# Fitting a minibinder to ribosomal protein bS6

The surface this binder covered had two textures: a stretch of beta sheet bearing hydrophobic and aromatic side chains, and a neighbouring loop with a more polar mix. It belonged to bS6, a protein of the small ribosomal subunit, from Verrucomicrobiae.

Target sequence: MKRKYEGVYVLKMQGQEEGVEEMVGSITKELESSGAALEQIDRLGRREFANTNHAKQSHGYYVQFQFEAEPAAIENVEARLKLNDQVMLQHYRRL

The binder was a helical protein of 92 residues that began as: GLSEEELKKYVDLVAEGSLEEKKAAIEKLREILKKAKTMEARFKIAEYLYVAIEYLKESPDAEKNKDIIAALEALKDAALKDPEEEAEEEEQ

The predicted pose of the binder on its target:
Amino acid sequence: MKRKYEGVYVLKMQGQEEGVEEMVGSITKELESSGAALEQIDRLGRREFANTNHAKQSHGYYVQFQFEAEPAAIENVEARLKLNDQVMLQHYRRL
Amino acid sequence: GLSEEELKKYVDLVAEGSLEEKKAAIEKLREILKKAKTMEARFKIAEYLYVAIEYLKESPDAEKNKDIIAALEALKDAALKDPEEEAEEEEQ
């Protein structure tokens, strides 16, 4: 049974947003290939990342997706995106 | 509650401490995560864990810290799970 989900992704920035749009497309492809039906994409923009003495990244780019999917699709997408080093963090919750 | 000062303290210990200090700091970070009940708090913890992981992976001692890095990755994954879906057993 499909449920509504929110997925939040934090993407690496190299001072340019070109890579962000490529990553948004890749996330879209992963979700759709796992059977998700995309409903909304919100580009939340730059946010200051964790402030510690050891941080090399000052900012990440936050993107929020809303979609319908079966719960098993979430596990597939999460596992595949963990292999992509441009995705710093990913989080899913049911709406 | 969540204290960024405590998070900084234990991330610094993970980054700079001896192997035993790193292990102890991970246990403290695990305790902090157990107390974090909102996604905002858990997401913040995950951000600090990501920083520690990247720092250790890029250090000359990355291979010696391989198990430490793996433990931090598991803790970061746990922080990013929906708290309502954490009915599953926790592993030691």

Every structure and every effect on binding described here was computed by a model, not measured.

At the start, the binder's helix 3 spanned both sheet and loop. Helix 1 met the target's H54 in the loop, and helix 4 lay against the target's K82, L89 and H91. Each round made one or two replacements in the parent sequence, meaning the best design up to that point, and was judged against it.

## Helices 3 and 4 across the sheet and loop

Round 1 made the replacement L80→I, and predicted affinity fell. The binder's L80, in helix 4, had formed a backbone hydrogen bond with the target's H91. Isoleucine branches closer to the backbone than leucine and may have suited the helix less well, but the variant could not be placed reliably enough to check.

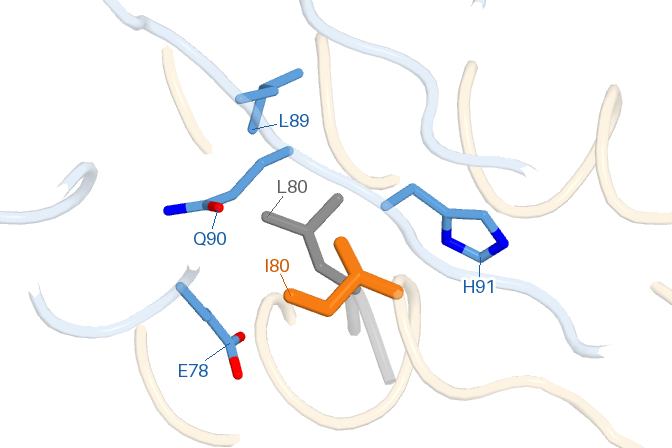
L80→I beside the target's E78, L89, Q90 and H91, with the old side chain in gray, the new one in orange and target residues in blue. Here and below, any dashes link polar atoms that lie close in one sampled model; the description keeps to bonds found in a majority of the models.

Round 2 combined E47→F with Y50→F and was predicted to weaken binding greatly. The binder's E47 had rested on the target's F49 and L89 and hydrogen-bonded to its Y62, while Y50 lay against the target's F49 and M88. Phenylalanine cannot supply that hydrogen bond, a plausible cost. No trustworthy arrangement of the complex emerged, however, and neither replacement could be singled out.

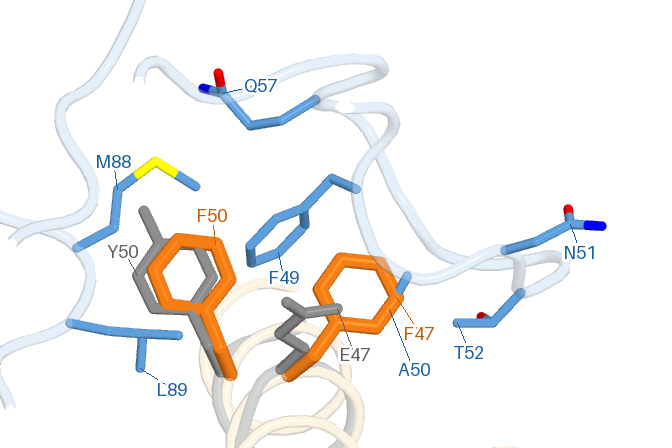
E47→F and Y50→F overlaid on the parent's pose, near the target's F49, A50, M88 and L89.

With Y55→N and K76→W in round 3, predicted affinity fell steeply. The binder's Y55 had touched the target's H54, and K76 had touched the target's L89. Shrinking one side chain and enlarging the other could have disturbed both patches, though the variant's placement was too uncertain to tell.

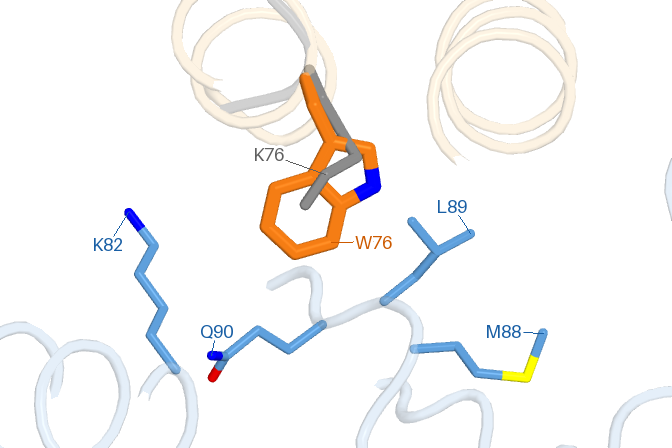
K76→W overlaid on the parent's pose, near the target's K82, M88, L89 and Q90.

Round 4 tried F43→M, and predicted affinity rose. The binder's phenylalanine had covered the target's V8, V10, Y62, L89 and H91 on the sheet. Methionine kept only V8, L89 and H91, while the binder's E47 gained a hydrogen bond to the backbone of the target's A50. A slimmer, flexible side chain perhaps let helix 3 settle more comfortably, despite touching less of the sheet. M43 entered the parent sequence.

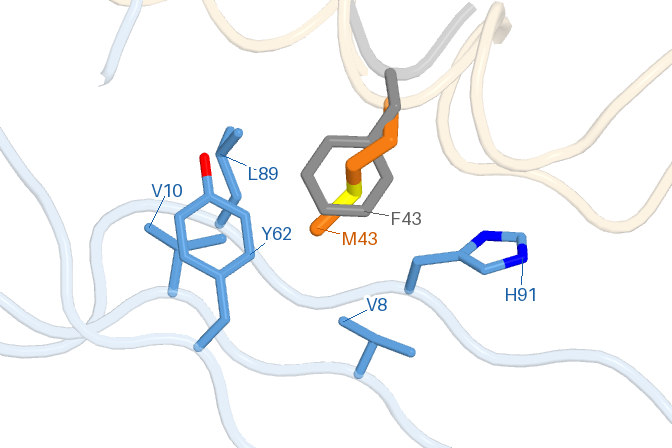
F43→M among the target's V8, V10, Y62, L89 and H91.

V51→N, in round 5, left predicted affinity about level. The binder's valine had nestled against the target's F49, H54 and A55. Asparagine gave up H54 but hydrogen-bonded to the target's backbone at A50, K56 and Q57, and the binder's M43 lost touch with the target's H91. The polar gains may have just offset the lost packing. The parent sequence kept valine.

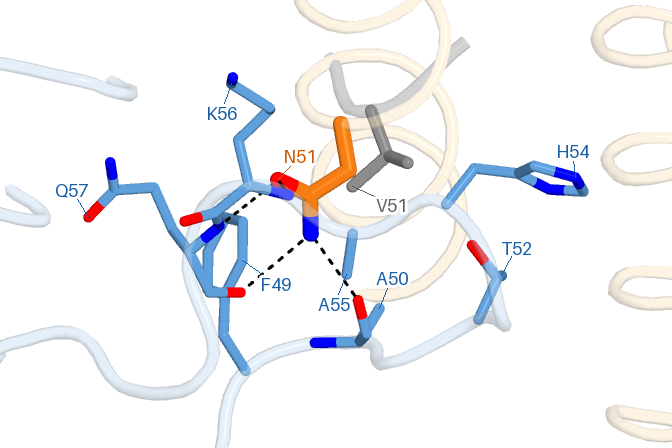
V51→N beside the target's F49, A50, H54, A55, K56 and Q57.

## Position 80 in helix 4 and position 48 by the loop

In round 6, L80→M was predicted to weaken binding. The backbone hydrogen bond to the target's H91 gave way to packing against its L89, and the binder's M39 reached the target's V8. Since isoleucine had also fared poorly, leucine's particular shape may have helped position this part of the backbone.

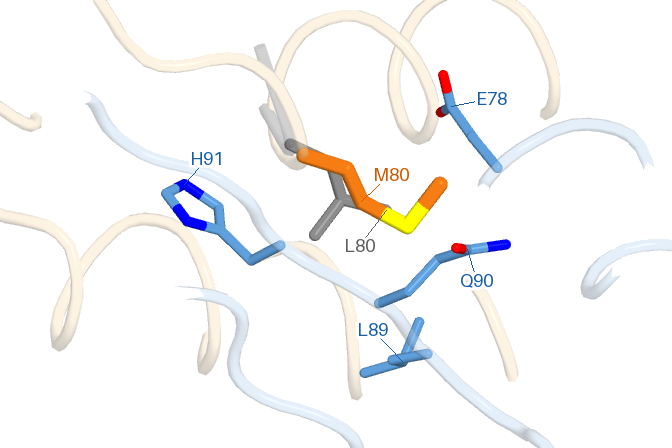
L80→M near the target's E78, L89, Q90 and H91.

Round 7 paired Y48→M with L80→Y, and predicted affinity dropped. The binder's Y48 had lain on the target's A50 and T52, whereas methionine met its N51. The new Y80 spread over the target's E78, K82, L89 and Q90, with a backbone-to-backbone hydrogen bond to Y92 replacing the bond to H91. The binder shifted, its A46 leaving the target's L89 and its Y50 leaving the target's F49. The gains at helix 4 apparently did not make up for the changes along helix 3.

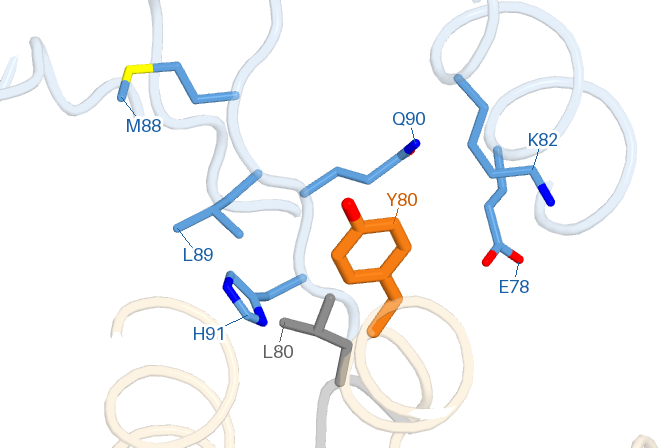
L80→Y among the target's E78, K82, M88, L89, Q90 and H91.

Round 8 brought Y48→K together with L80→Y, which also lowered predicted affinity. Lysine traded the old ring's packing for a hydrogen bond to the backbone of the target's N51. The binder's Y80 sat much as in round 7 and touched the target's H91 too, but E47 lost its bond to the target's A50. Both rounds removed the binder's Y48, so tyrosine at position 80 could not be judged separately.

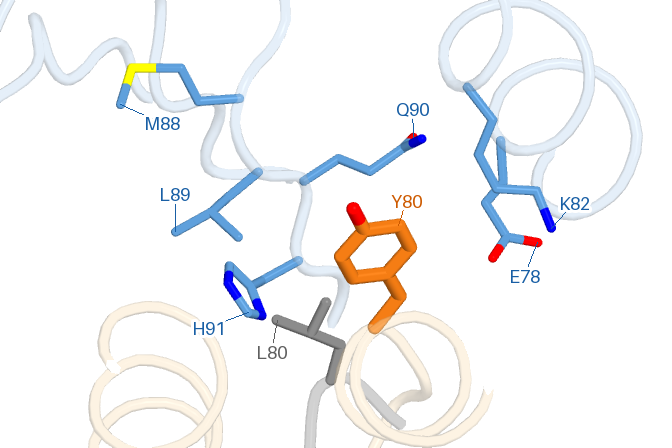
L80→Y, in the variant carrying Y48→K, near the target's E78, K82, L89, Q90 and H91.

## Around the target's H91, F49 and H54

The replacements in round 9 were M39→N and E47→W, and predicted affinity fell sharply. Asparagine kept methionine's contact with the target's H91 and added a hydrogen bond to it. Tryptophan pressed against the target's F49, A50, M88 and L89 but lacked glutamate's bonds to A50 and Y62. The binder's Y50 and V51 both came off the target's F49, and Y48 off the target's T52, suggesting that the bulky ring crowded its neighbours.

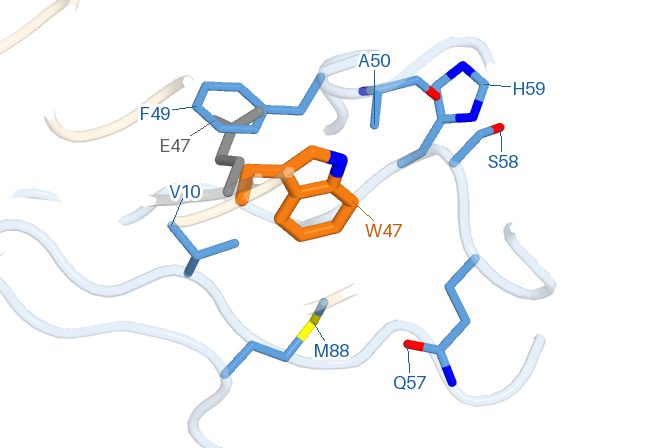
E47→W with the target's V10, F49, A50, Q57 and M88.

Round 10 tested D12→E, with essentially no change in predicted affinity. The binder's aspartate, in helix 1, had both touched and hydrogen-bonded to the target's H54. The longer glutamate kept only the packing, so that bond seemed to matter little. D12 stayed.

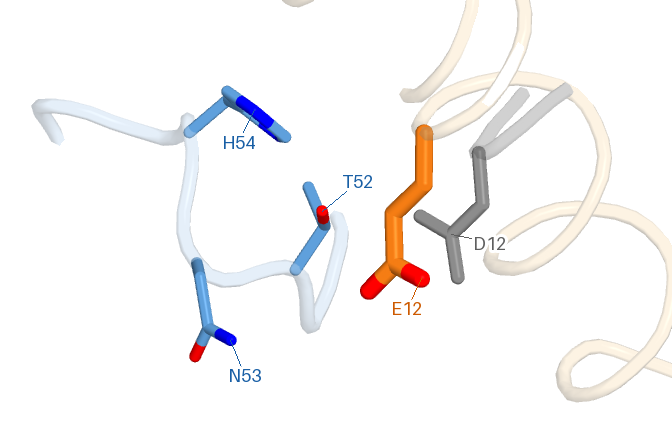
D12→E beside the target's T52, N53 and H54.

After M39→T in round 11, predicted binding was much the same. Threonine leaned on the target's H91 as methionine had, suggesting that a long side chain was unnecessary here. New contacts from the binder's D12 to the target's T52, and from Y48 to the target's N51, brought no clear benefit, and M39 was retained.

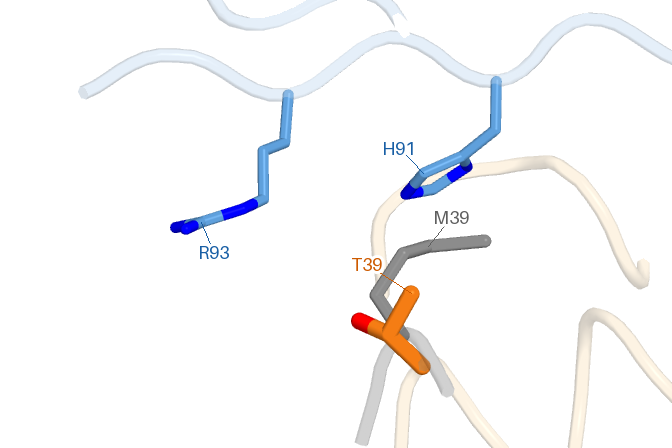
M39→T next to the target's H91 and R93.

Y55→F, the replacement in round 12, was predicted neither to strengthen nor to weaken binding appreciably. Either ring lay against the target's H54, so the hydroxyl appeared dispensable. Elsewhere, the binder's E54 met the target's K56 and its E88 formed a salt bridge with the target's R94. The parent sequence was unchanged.

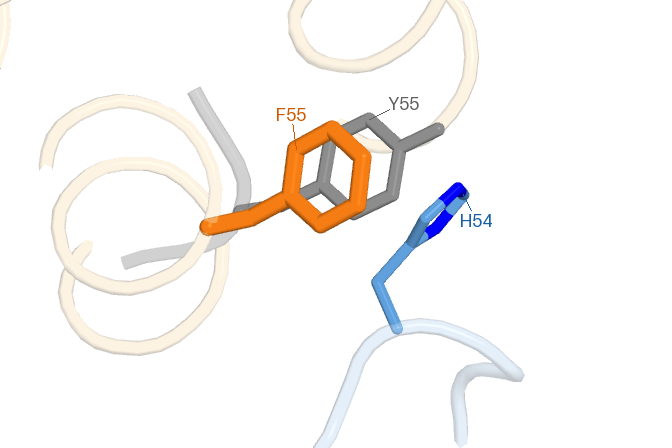
Y55→F beside the target's H54.

Round 13 joined L13→Q to the reversal M43→F, and predicted affinity declined. Neither residue at binder position 13 made lasting contact with the target. Phenylalanine added the target's V10 to the V8, L89 and H91 that methionine already reached. The result agreed with round 4, although a polar residue at position 13 might also have unsettled the binder's own fold.

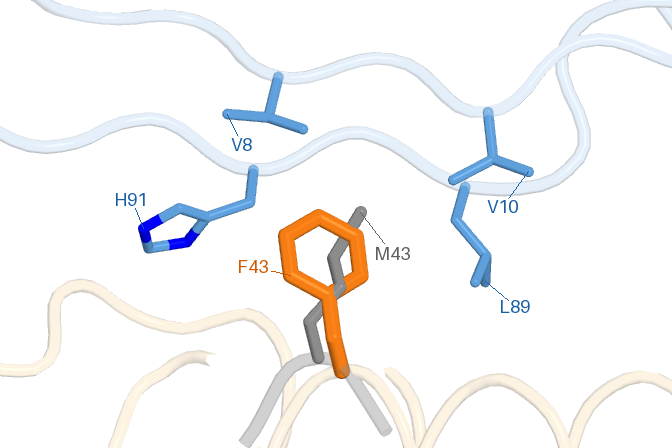
M43→F among the target's V8, V10, L89 and H91.

## Facing the target's loop

Round 14 introduced V51→R, which was predicted to weaken binding severely. Arginine still touched the target's F49 and A55, lost H54, and hydrogen-bonded to the backbone of A50. Meanwhile, the binder's E47 lost its own bond to that residue, and Y50 parted from the target's F49. A site that accepted valine and asparagine probably had trouble housing a long, charged side chain.

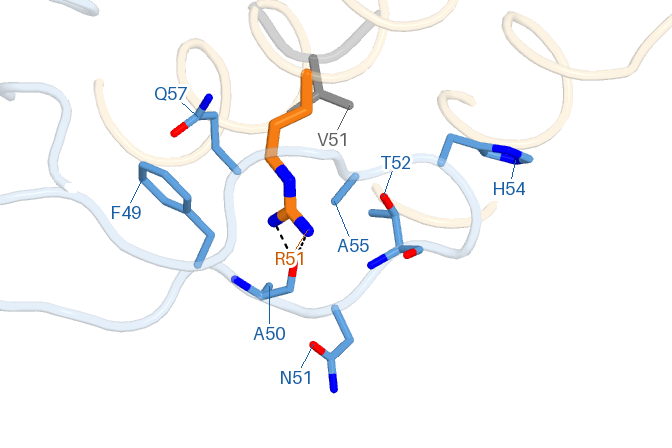
V51→R against the target's F49, A50, T52, H54 and A55.

Y48→N and D77→M came together in round 15, and predicted affinity plunged. Asparagine only grazed the target's N51, where tyrosine had covered its A50 and T52. Methionine merely brushed the target's K82, with which aspartate had formed a salt bridge. The binder's E47 also lost its bond to the target's A50, and Y50 its contact with the target's F49. Either replacement could have been responsible.

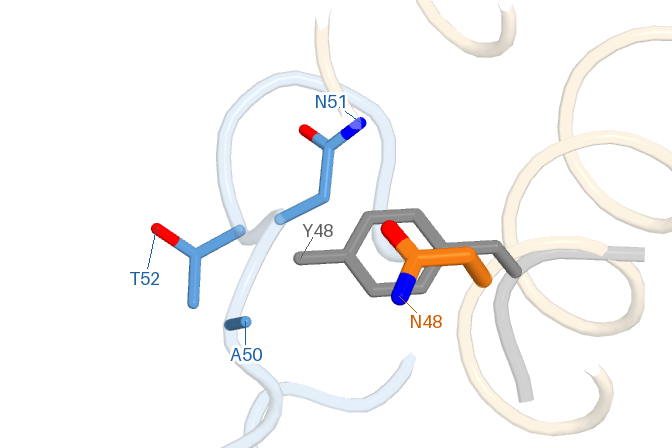
Y48→N near the target's A50, N51 and T52.

## The middle of helix 3, and helix 5

In round 16, E47→Q with E85→V was predicted to strengthen binding. Glutamine preserved glutamate's hydrogen bonds to the target's Y62 and A50 backbone, and packed against A50 as well as F49 and L89. In helix 5, the binder's E85 had lacked a stable partner, but valine settled on the target's Y5 and R93. Nearby, the binder's E84 met the target's R94, and E88 formed a salt bridge with the target's R3.

A neutral amide may have been easier to bury than a charge, and valine may have anchored helix 5, but their contributions were not separated. Both joined M43 in the parent sequence.

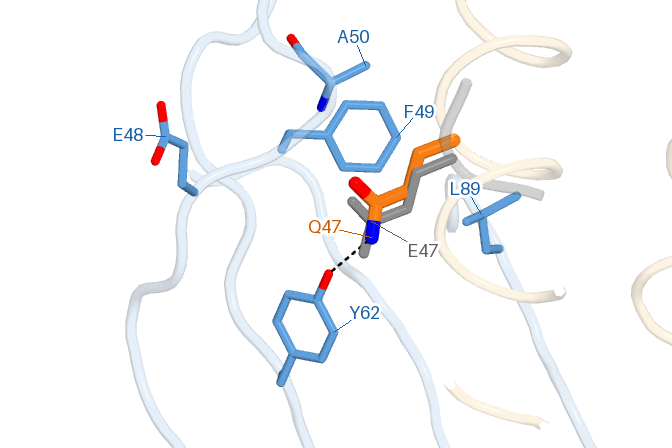
E47→Q among the target's E48, F49, A50, Y62 and L89.

Round 17 applied Y48→V and V51→E, producing a large fall in predicted affinity. In this parent, the binder's Y48 had covered the target's A50, N51 and T52 and bonded to the N51 backbone; valine reached only T52. The binder's V51 had touched the target's F49, T52, H54 and A55; glutamate kept A55 and bonded to the backbone of K56. Helix 1 also lost some of its hold on the target's H54. Together, the replacements seemed to strip away much of the packing around the loop.

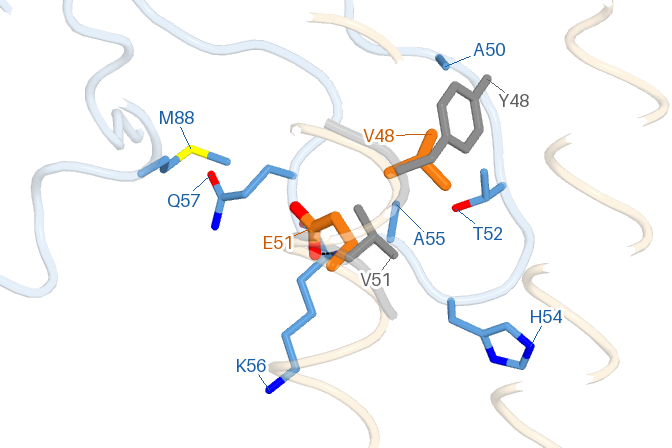
V51→E and Y48→V beside the target's A50, T52, H54, A55 and K56.

Round 18 reversed a charge with E89→K, and predicted affinity rose. The binder's E89, in helix 5, had rested on the target's I74 and E75, bonding to the backbone of E75 but sitting close to its negative charge. Lysine kept the packing, gave up the hydrogen bond and formed a salt bridge with the target's E78. Exchanging repulsion for attraction was the likely benefit, and K89 was kept.

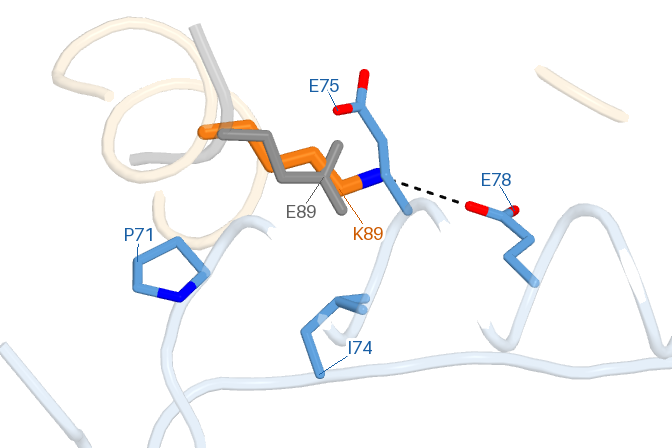
E89→K near the target's P71, I74, E75 and E78.

## The whole interface

The best design carried F43→M, E47→Q, E85→V and E89→K. Its interface was modelled with confidence, and its predicted affinity stood far above that of the starting design.

Final sequence: GLSEEELKKYVDLVAEGSLEEKKAAIEKLREILKKAKTMEARMKIAQYLYVAIEYLKESPDAEKNKDIIAALEALKDAALKDPEVEAEKEEQ

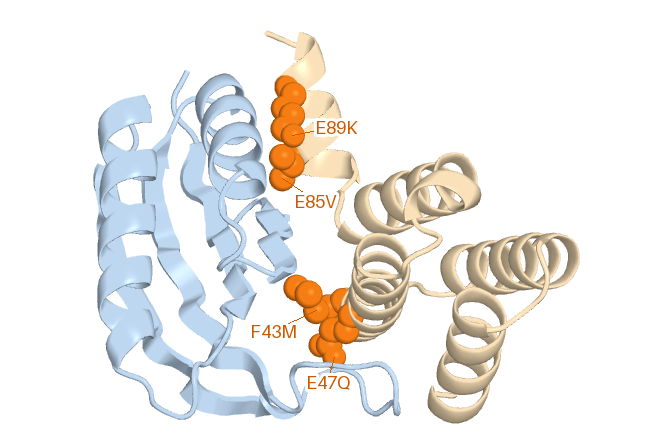
The final complex, with the target in pale blue, the binder in pale orange and the side chains that differ from the start as orange spheres.

The predictions favored a binder whose helix 3 fitted closely across the target's sheet and loop. At binder position 43, flexible, hydrophobic methionine suited the sheet better than phenylalanine. At position 47, the better designs had glutamine or glutamate, able to lie on the target's F49 while hydrogen-bonding to its Y62 and A50. Against the loop, they kept tyrosine at binder position 48 and a small, uncharged residue at 51. The binder's Y50 rested on the target's F49, a contact missing from several poorer variants. Binder positions 12, 39 and 55 tolerated glutamate, threonine and phenylalanine, respectively.

In helix 4, the predictions favored leucine at position 80, and the best design retained the salt bridge from its D77 to the target's K82. In helix 5, they favored matching the local surface: valine at 85 against the target's Y5 and R93, acidic residues facing its R3 and R94, and lysine at 89 beside its E75 and E78.

The clearest things to avoid, from predictions for single replacements in the binder, were arginine at 51, isoleucine or methionine at 80, and glutamate at 89. Aromatic rings at 47 and the loss of Y48 were also consistently disfavored, though only ever tested alongside other changes. A larger side chain that touched more of the target was no guarantee of higher predicted affinity, especially when its neighbours lost their own contacts.